The surface this nanobody covers on a phage tail protein from Pseudomonadota is mostly helical, with a little strand beside it. It is rich in acidic side chains, with hydrophobic ones lying among them.

Target sequence: MKVEKRTIDALADSLAFHAYHFPGTTCTVAIAVMPDGFVAGTGKSACIDPAQFNSDTGYDIAVENARTDAVNRLWEMEGYRLKQAAKQNTL

Starting nanobody: QVQLVESGGGLVQAGDSLRLSCAASGRTFSIYPMGWFRQAPGKERERVASISITGSRTDYADSVKGRFTISRDNAKRTLYLQMNTLKPEDTAVYYCAARSFSGRTYWGQGTQVTVSS

Co-folded model of the target and the binder:
């Protein structure tokens, strides 16, 4: 019994993203949200050199990090679900 | 932030097949929904096909359903369009497109496909 990639891909494709740039900083934070409102992941971007800051880049990096976090968490959650299902079938 | 370069166009006969490729550079390819568009002379640009970030969901214009297949290889940062049973009305410049989270659409330069009868 193993986690199927196509299951995770379908869940990942369902994610919605919301991001916010904190005024006065180079920090943008994003969340990745399942259709039911569950927050599956979070991510941020920040630029050490303020002169390198670009808001569009900040949004895209924060979203990329939130998506990566969500995908890792989805793998973990589906893995745990399968472990619990296998325990219920041990007999 | 992302650059898109199409290739694989050319002159073919009706009924032939072609495979278009779109190489992406810059930002991570895997965060962008992508698609193929085409524009024939004197006509407006039209959507041909679109594909989700993971590739698990696709959509096609009615005029190409069953003949064209969109796919992506995120490890190679490449988008593909397999075009089978080509018709003269498929003659157009084909463009690769990607849409960022910030709402910006990135376009390639286009590749010419010409289908002779």
């Amino acid at each position: 019994m193993k986690v199927e990639k196509r299951t995770i891909d379908a869940l990942a494709d369902s994610l919605a993203f919301h991001a916010y740039h904190f005024p006065g900083t180079t920090c943008t934070v994003a969340i990745a949200v399942m259709p039911d409102g569950f927050v599956a992941g979070t991510g941020k971007s920040a630029c050490i050199d303020p002169a390198q800051f670009n808001s569009d880049t900040g949004y895209d990096i924060a979203v990329e990090n939130a998506r990566t976090d969500a995908v890792n968490r989805l793998w973990e959650m589906e893995g745990y679900r399968l472990k619990q299902a296998a325990k219920q079938n041990t007999l | 932030q992302v650059q898109l370069v199409e290739s694989g166009g050319g002159l073919v006969q009706a009924g032939d097949s072609l495979r278009l490729s779109c190489a992406a550079s810059g930002r991570t390819f895997s965060i962008y929904p992508m698609g193929w568009f085409r524009q024939a002379p004197g006509k407006e640009r039209e959507r041909v096909a679109s594909i989700s970030i993971t590739g698990s969901r696709t959509d096609y214009a009615d005029s190409v359903k069953g003949r064209f297949t969109i796919s992506r290889d995120n490890a190679k940062r490449t988008l593909y369009l397999q075009m089978n049973t080509l018709k003269p009305e498929d003659t157009a410049v084909y463009y690769c497109a990607a849409r960022s989270f910030s709402g910006r659409t990135y376009w390639g330069q286009g590749t010419q496909v010409t289908v002779s009868s």

Residues are numbered sequentially along each chain, not by an antibody scheme. All structures and binding outcomes here are computed, and none has been measured in a laboratory.

At the start, the binder's CDR1 lies against target I61 and E64, with binder R27 forming a salt bridge to the latter. In CDR2, S52, T54, S56 and R57 hydrogen-bond to target D13. In CDR3, F101 rests on target F17, A19, Y59 and V63, and binder S102 meets target D56. Every swap is made in the binder, on the running best.

The first design is G55N, at a CDR2 glycine that only grazes target D13. The prediction is a regression from the running best, so glycine stays. The variant cannot be placed reliably on the target, which leaves no contacts to explain the result. Asparagine may simply fit this part of the loop poorly.

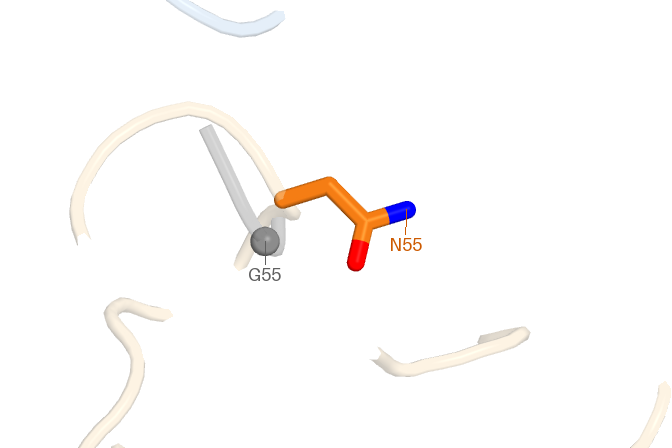
G55N, with the old residue in gray and the new in orange; target residues, blue in these close-ups, are too distant to be drawn here. Throughout, dashed lines are the polar contacts of just the one model drawn; the description keeps to bonds found in a majority of the models.

S100T adds a methyl group to a CDR3 serine that brushes target D60. The modelled interaction is undisturbed overall, and the swap is not kept. Threonine touches D60 just as lightly, although the backbone of binder F101 loses its hydrogen bond to that residue. Either small hydroxyl side chain seems acceptable here.

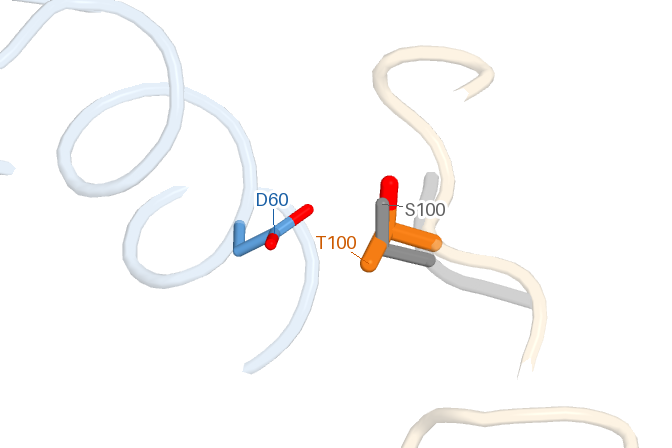
S100T beside target D60.

Y32F removes the hydroxyl from a CDR1 tyrosine in glancing contact with target D60. With this swap, predicted binding appears enhanced, and F32 is carried forward. The new ring touches D60 only faintly too, so the contacts do not explain the gain. Possibly the hydroxyl gives up water on binding without finding a good partner.

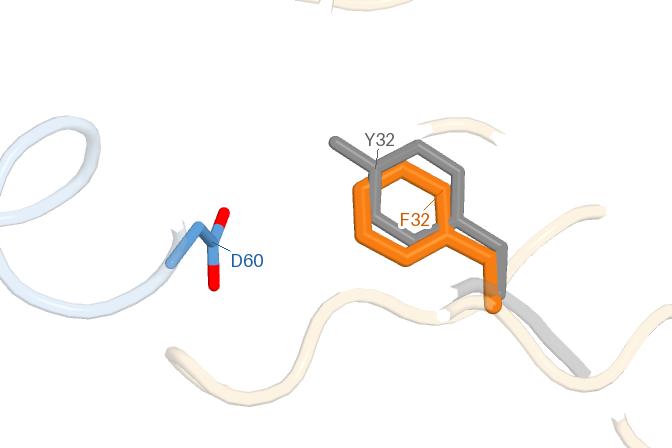
Y32F beside target D60.

F101L replaces the CDR3 ring that, in the running best, lies on target F17, Y59 and V63 and has backbone hydrogen bonds to Y59 and D60. Computed binding is worse than that of the running best, so phenylalanine stays. Leucine still reaches F17 and V63 but loses Y59 and those hydrogen bonds. Next door, binder S102 loses its packing against target D56 and its backbone bond to D60. The broad aromatic ring probably fills this hydrophobic patch better and helps seat the adjoining loop.

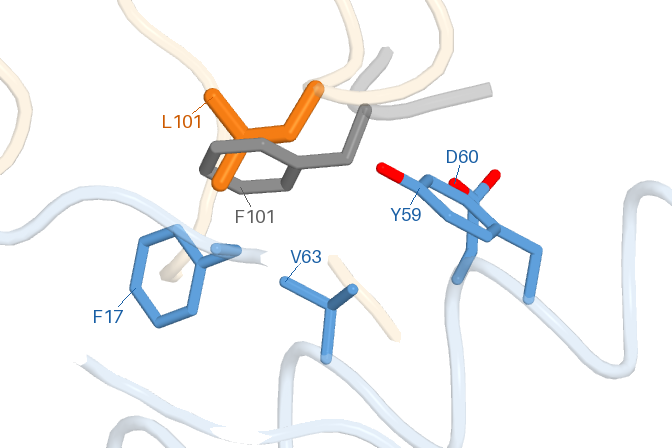
F101L with target F17, Y59, D60 and V63.

I53D puts a carboxylate in place of a CDR2 isoleucine that leans on target R67. The interface is predicted to be far less stable, and the swap is dropped. No dependable bound arrangement emerges. One might expect a salt bridge with R67, but target D13 is also close, and repulsion from it, along with the lost hydrophobic packing, could outweigh any such pairing.

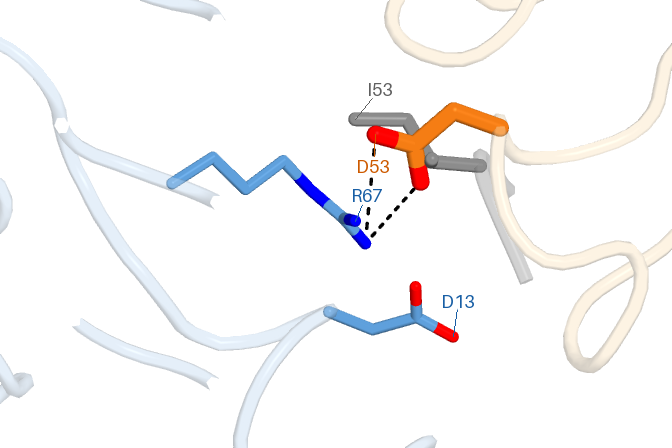
I53D with target D13 and R67.

S56K lengthens a CDR2 serine that sits against target D9 and hydrogen-bonds to D13 through both backbone and side chain. The binder is now expected to bind much less readily, so serine stays. The model finds no convincing placement for it. A positive charge looks attractive beside aspartates, but lysine probably lacks room and cannot reproduce the short reach of the hydroxyl.

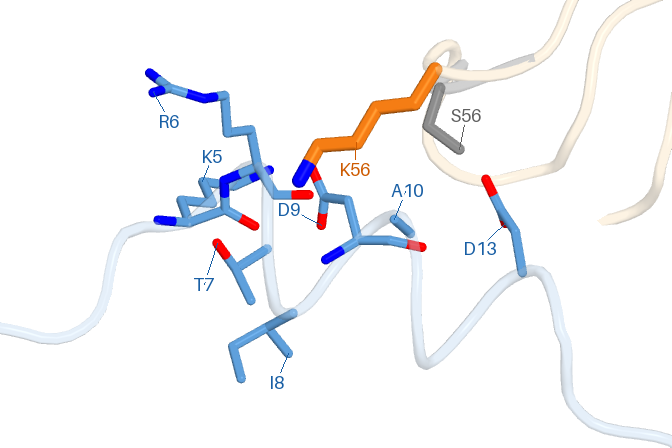
S56K laid onto the earlier design's pose, with target residues including D9, A10 and D13.

S52H changes another CDR2 serine, one that nestles against target D13 and hydrogen-bonds to it. The prediction is a large regression from the running best, and S52 is retained. Histidine still presses on D13, but the hydrogen bond is gone. A new bond from binder T54 to the backbone of target D9, and contact between binder F101 and target A19, do not compensate. This suggests that D13 needs a well-placed donor more than extra bulk.

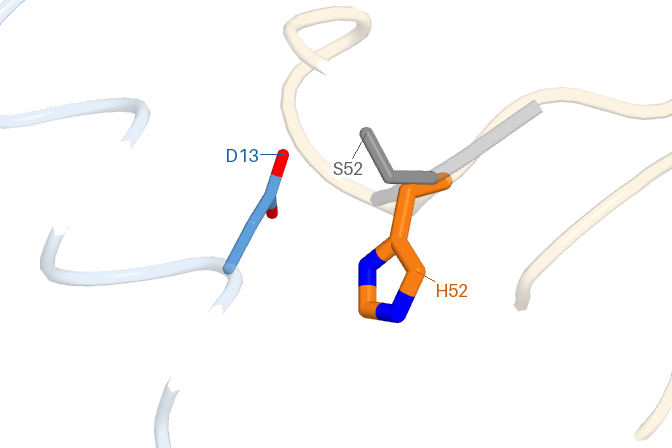
S52H beside target D13.

S30A takes the hydroxyl off a CDR1 serine that just reaches target E64. The computed interaction is essentially undisturbed, and the running best stands. Alanine makes no persistent contact with the target, so the serine's light touch apparently contributes little.

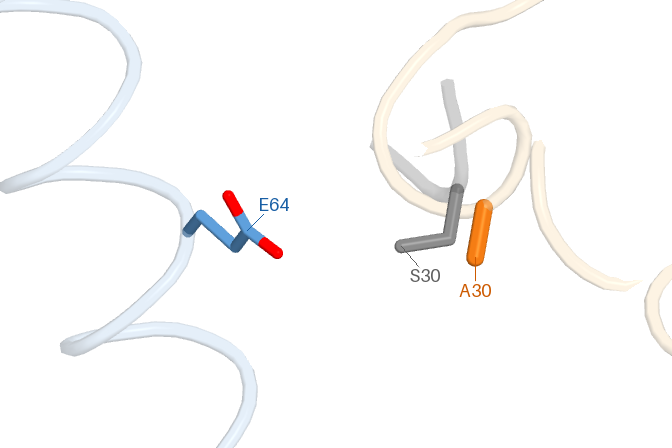
S30A beside target E64.

R104K exchanges one positive side chain for another at a CDR3 position with no lasting target contact. Predicted binding appears unaffected, and arginine stays. Lysine does not engage the target either, as one would expect of a conservative change at the margin of the site.

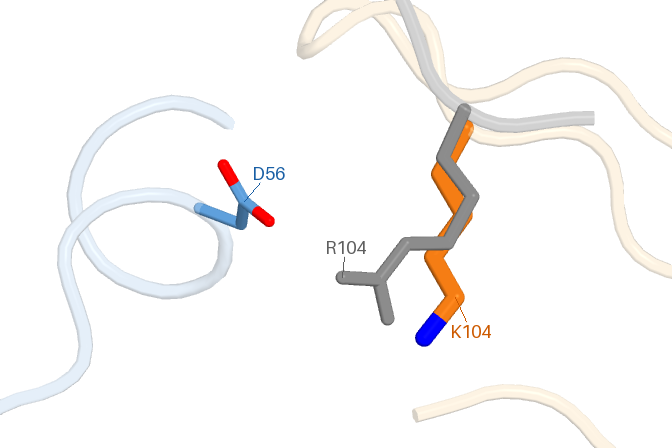
R104K with target D56.

The next design combines I53V in CDR2 with S100D in CDR3. The isoleucine rests on target R67, and the serine skims target D60. Modelled binding is far worse than that of the running best, and neither swap is kept. There is no trustworthy complex to inspect. Valine may pack less well against R67, and aspartate may be repelled by D60, but neither is tested alone, so the blame cannot be assigned.

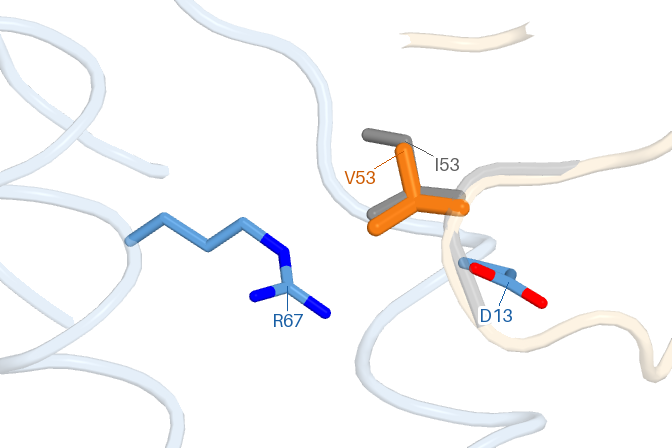
I53V, with the variant laid onto the earlier design's pose, near target D13 and R67.

S100G removes the side chain from that same CDR3 serine at the edge of target D60. The predicted interface is much less stable, so S100 remains. The binder settles into no reliable position, and losing so faint a contact hardly explains that. Since threonine is tolerated here, a reasonable inference is that glycine loosens the loop that presents binder F101.

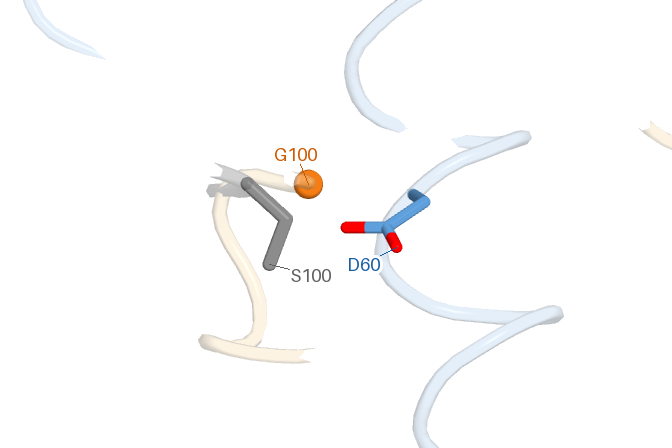
S100G beside target D60.

R57G strips away a CDR2 arginine that, in the running best, only brushes target D13. The binder is now predicted to bind less readily, and arginine is retained. Glycine keeps the faint contact, but its neighbors change. Binder S52 no longer packs against D13, and binder S56 gives up its hydrogen bonds to D13 while gaining one to target D9. The arginine may hold the loop in register, and its charge may also suit this acidic surface.

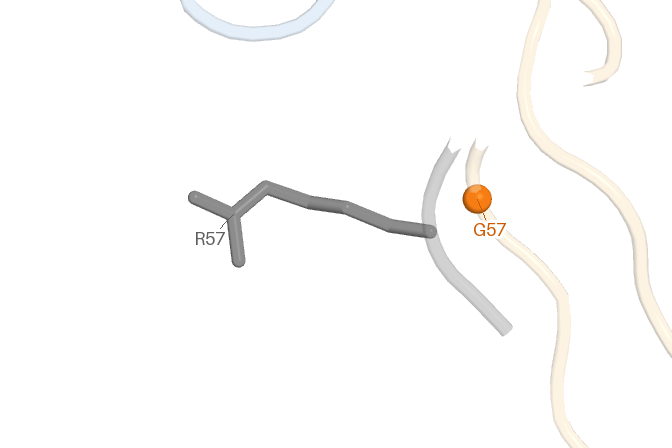
R57G, with no target residue near enough to be drawn.

T54S and G55S come together in CDR2. The threonine lies against target D9 and D13, bonding to D13 through backbone and side chain, while the glycine grazes D13. The prediction is an improvement on the running best, and both swaps are carried forward.

S54 keeps the D9 contact and the backbone bond to D13, loses its other D13 contacts, and hydrogen-bonds to target R67. S55 stays peripheral. Binder I53 gains a backbone bond to D13, and binder S56 now packs against target A10 and D13. The loop seems to settle more closely onto the helix, though neither swap can take the credit alone. Position 55 evidently need not be glycine, at least alongside S54.

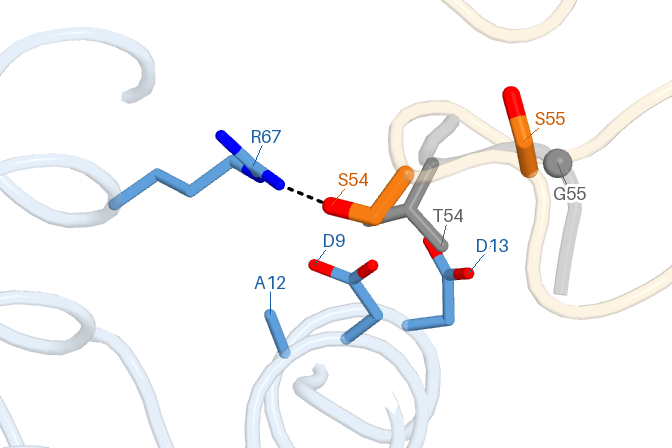
T54S and G55S with target D9, A12, D13 and R67.

S30V puts a branched hydrophobic side chain on a CDR1 serine that by now has no consistent target contact. The modelled interaction is reinforced, and V30 is kept. Valine lies against target D60, I61 and E64, and binder F101 gains packing with D60, although binder S54 loses its bond to target R67. Alanine made no difference here in an earlier background, so the likely advantage is reach: valine is large enough to meet I61 and the carbon portions of the acidic side chains.

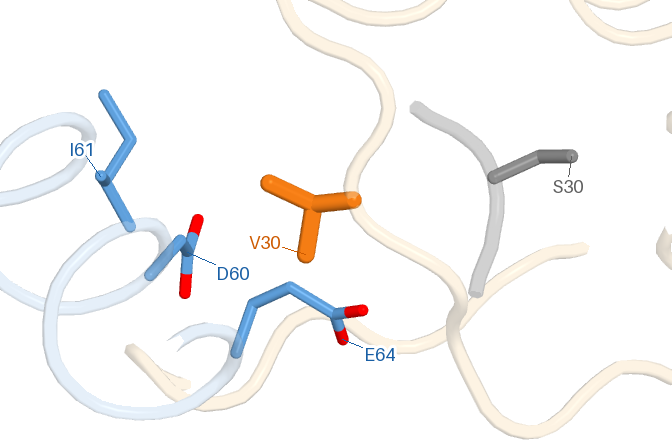
S30V, with the old binder laid onto the new pose, beside target D60, I61 and E64.

S56G deletes the side chain of the CDR2 serine now tucked against target D9, A10 and D13 and hydrogen-bonded to D13. Predicted binding appears greatly diminished, and serine stays. No credible docking is found. Crowding cannot be the problem with glycine, so the hydroxyl itself probably matters, perhaps along with the firmer backbone that serine gives.

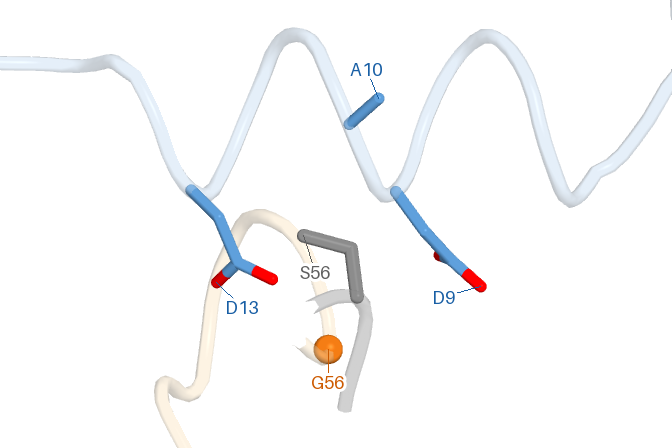
S56G laid onto the earlier design's pose, with target D9, A10 and D13.

S56R with R104H changes that same serine, seated on target D9, A10 and D13, and the CDR3 arginine, which now lightly touches target D56. Computed binding is far worse than that of the running best, and both swaps are discarded. The model gives no dependable complex. The effects cannot be separated, but S56R is the likelier cause, since lysine there is also very damaging.

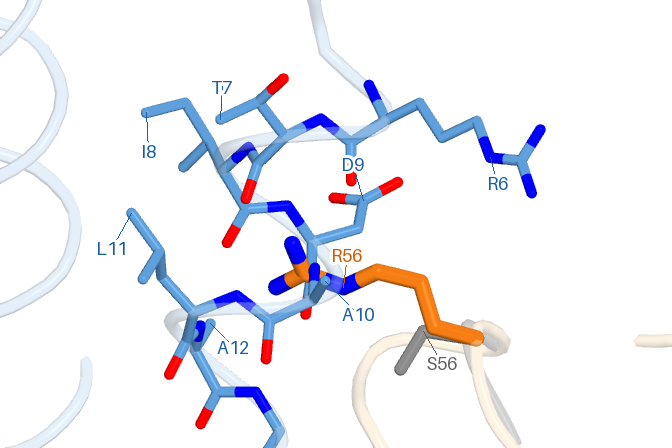
S56R, with the variant laid onto the earlier design's pose, among target residues including D9, A10 and D13.

The best design overall carries S30V, Y32F, T54S and G55S. It is predicted to bind far better than the starting nanobody, with moderate confidence in the modelled interface.

Final sequence: QVQLVESGGGLVQAGDSLRLSCAASGRTFVIFPMGWFRQAPGKERERVASISISSSRTDYADSVKGRFTISRDNAKRTLYLQMNTLKPEDTAVYYCAARSFSGRTYWGQGTQVTVSS

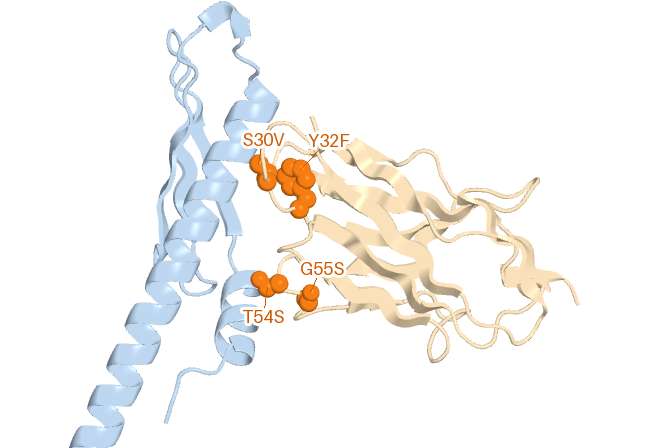
The whole final complex, with the target in pale blue, the binder in pale orange and the side chains that differ from the start as orange spheres.

Against this target, the predictions favor a compact CDR2 that surrounds target D13 with hydrogen bonds. That means serines at binder positions 52 and 56, hydrophobic I53 against target R67, the S54 and S55 pair, and R57 alongside. In CDR3 they favor an aromatic ring at 101 over target F17, Y59 and V63, with binder S102 bonding to target D60 and a small hydroxyl side chain at binder position 100. In CDR1 they favor phenylalanine at 32 and a modest hydrophobe, valine, at 30 to reach target D60, I61 and E64.

They disfavor bulky replacements at binder positions 52 and 56, even positively charged ones, as well as aspartate at 53, asparagine at 55, leucine at 101, and glycine at 56, 57 or 100. Acidic as this surface is, close fit and well-placed hydrogen bonds appear to count for more than added positive charge.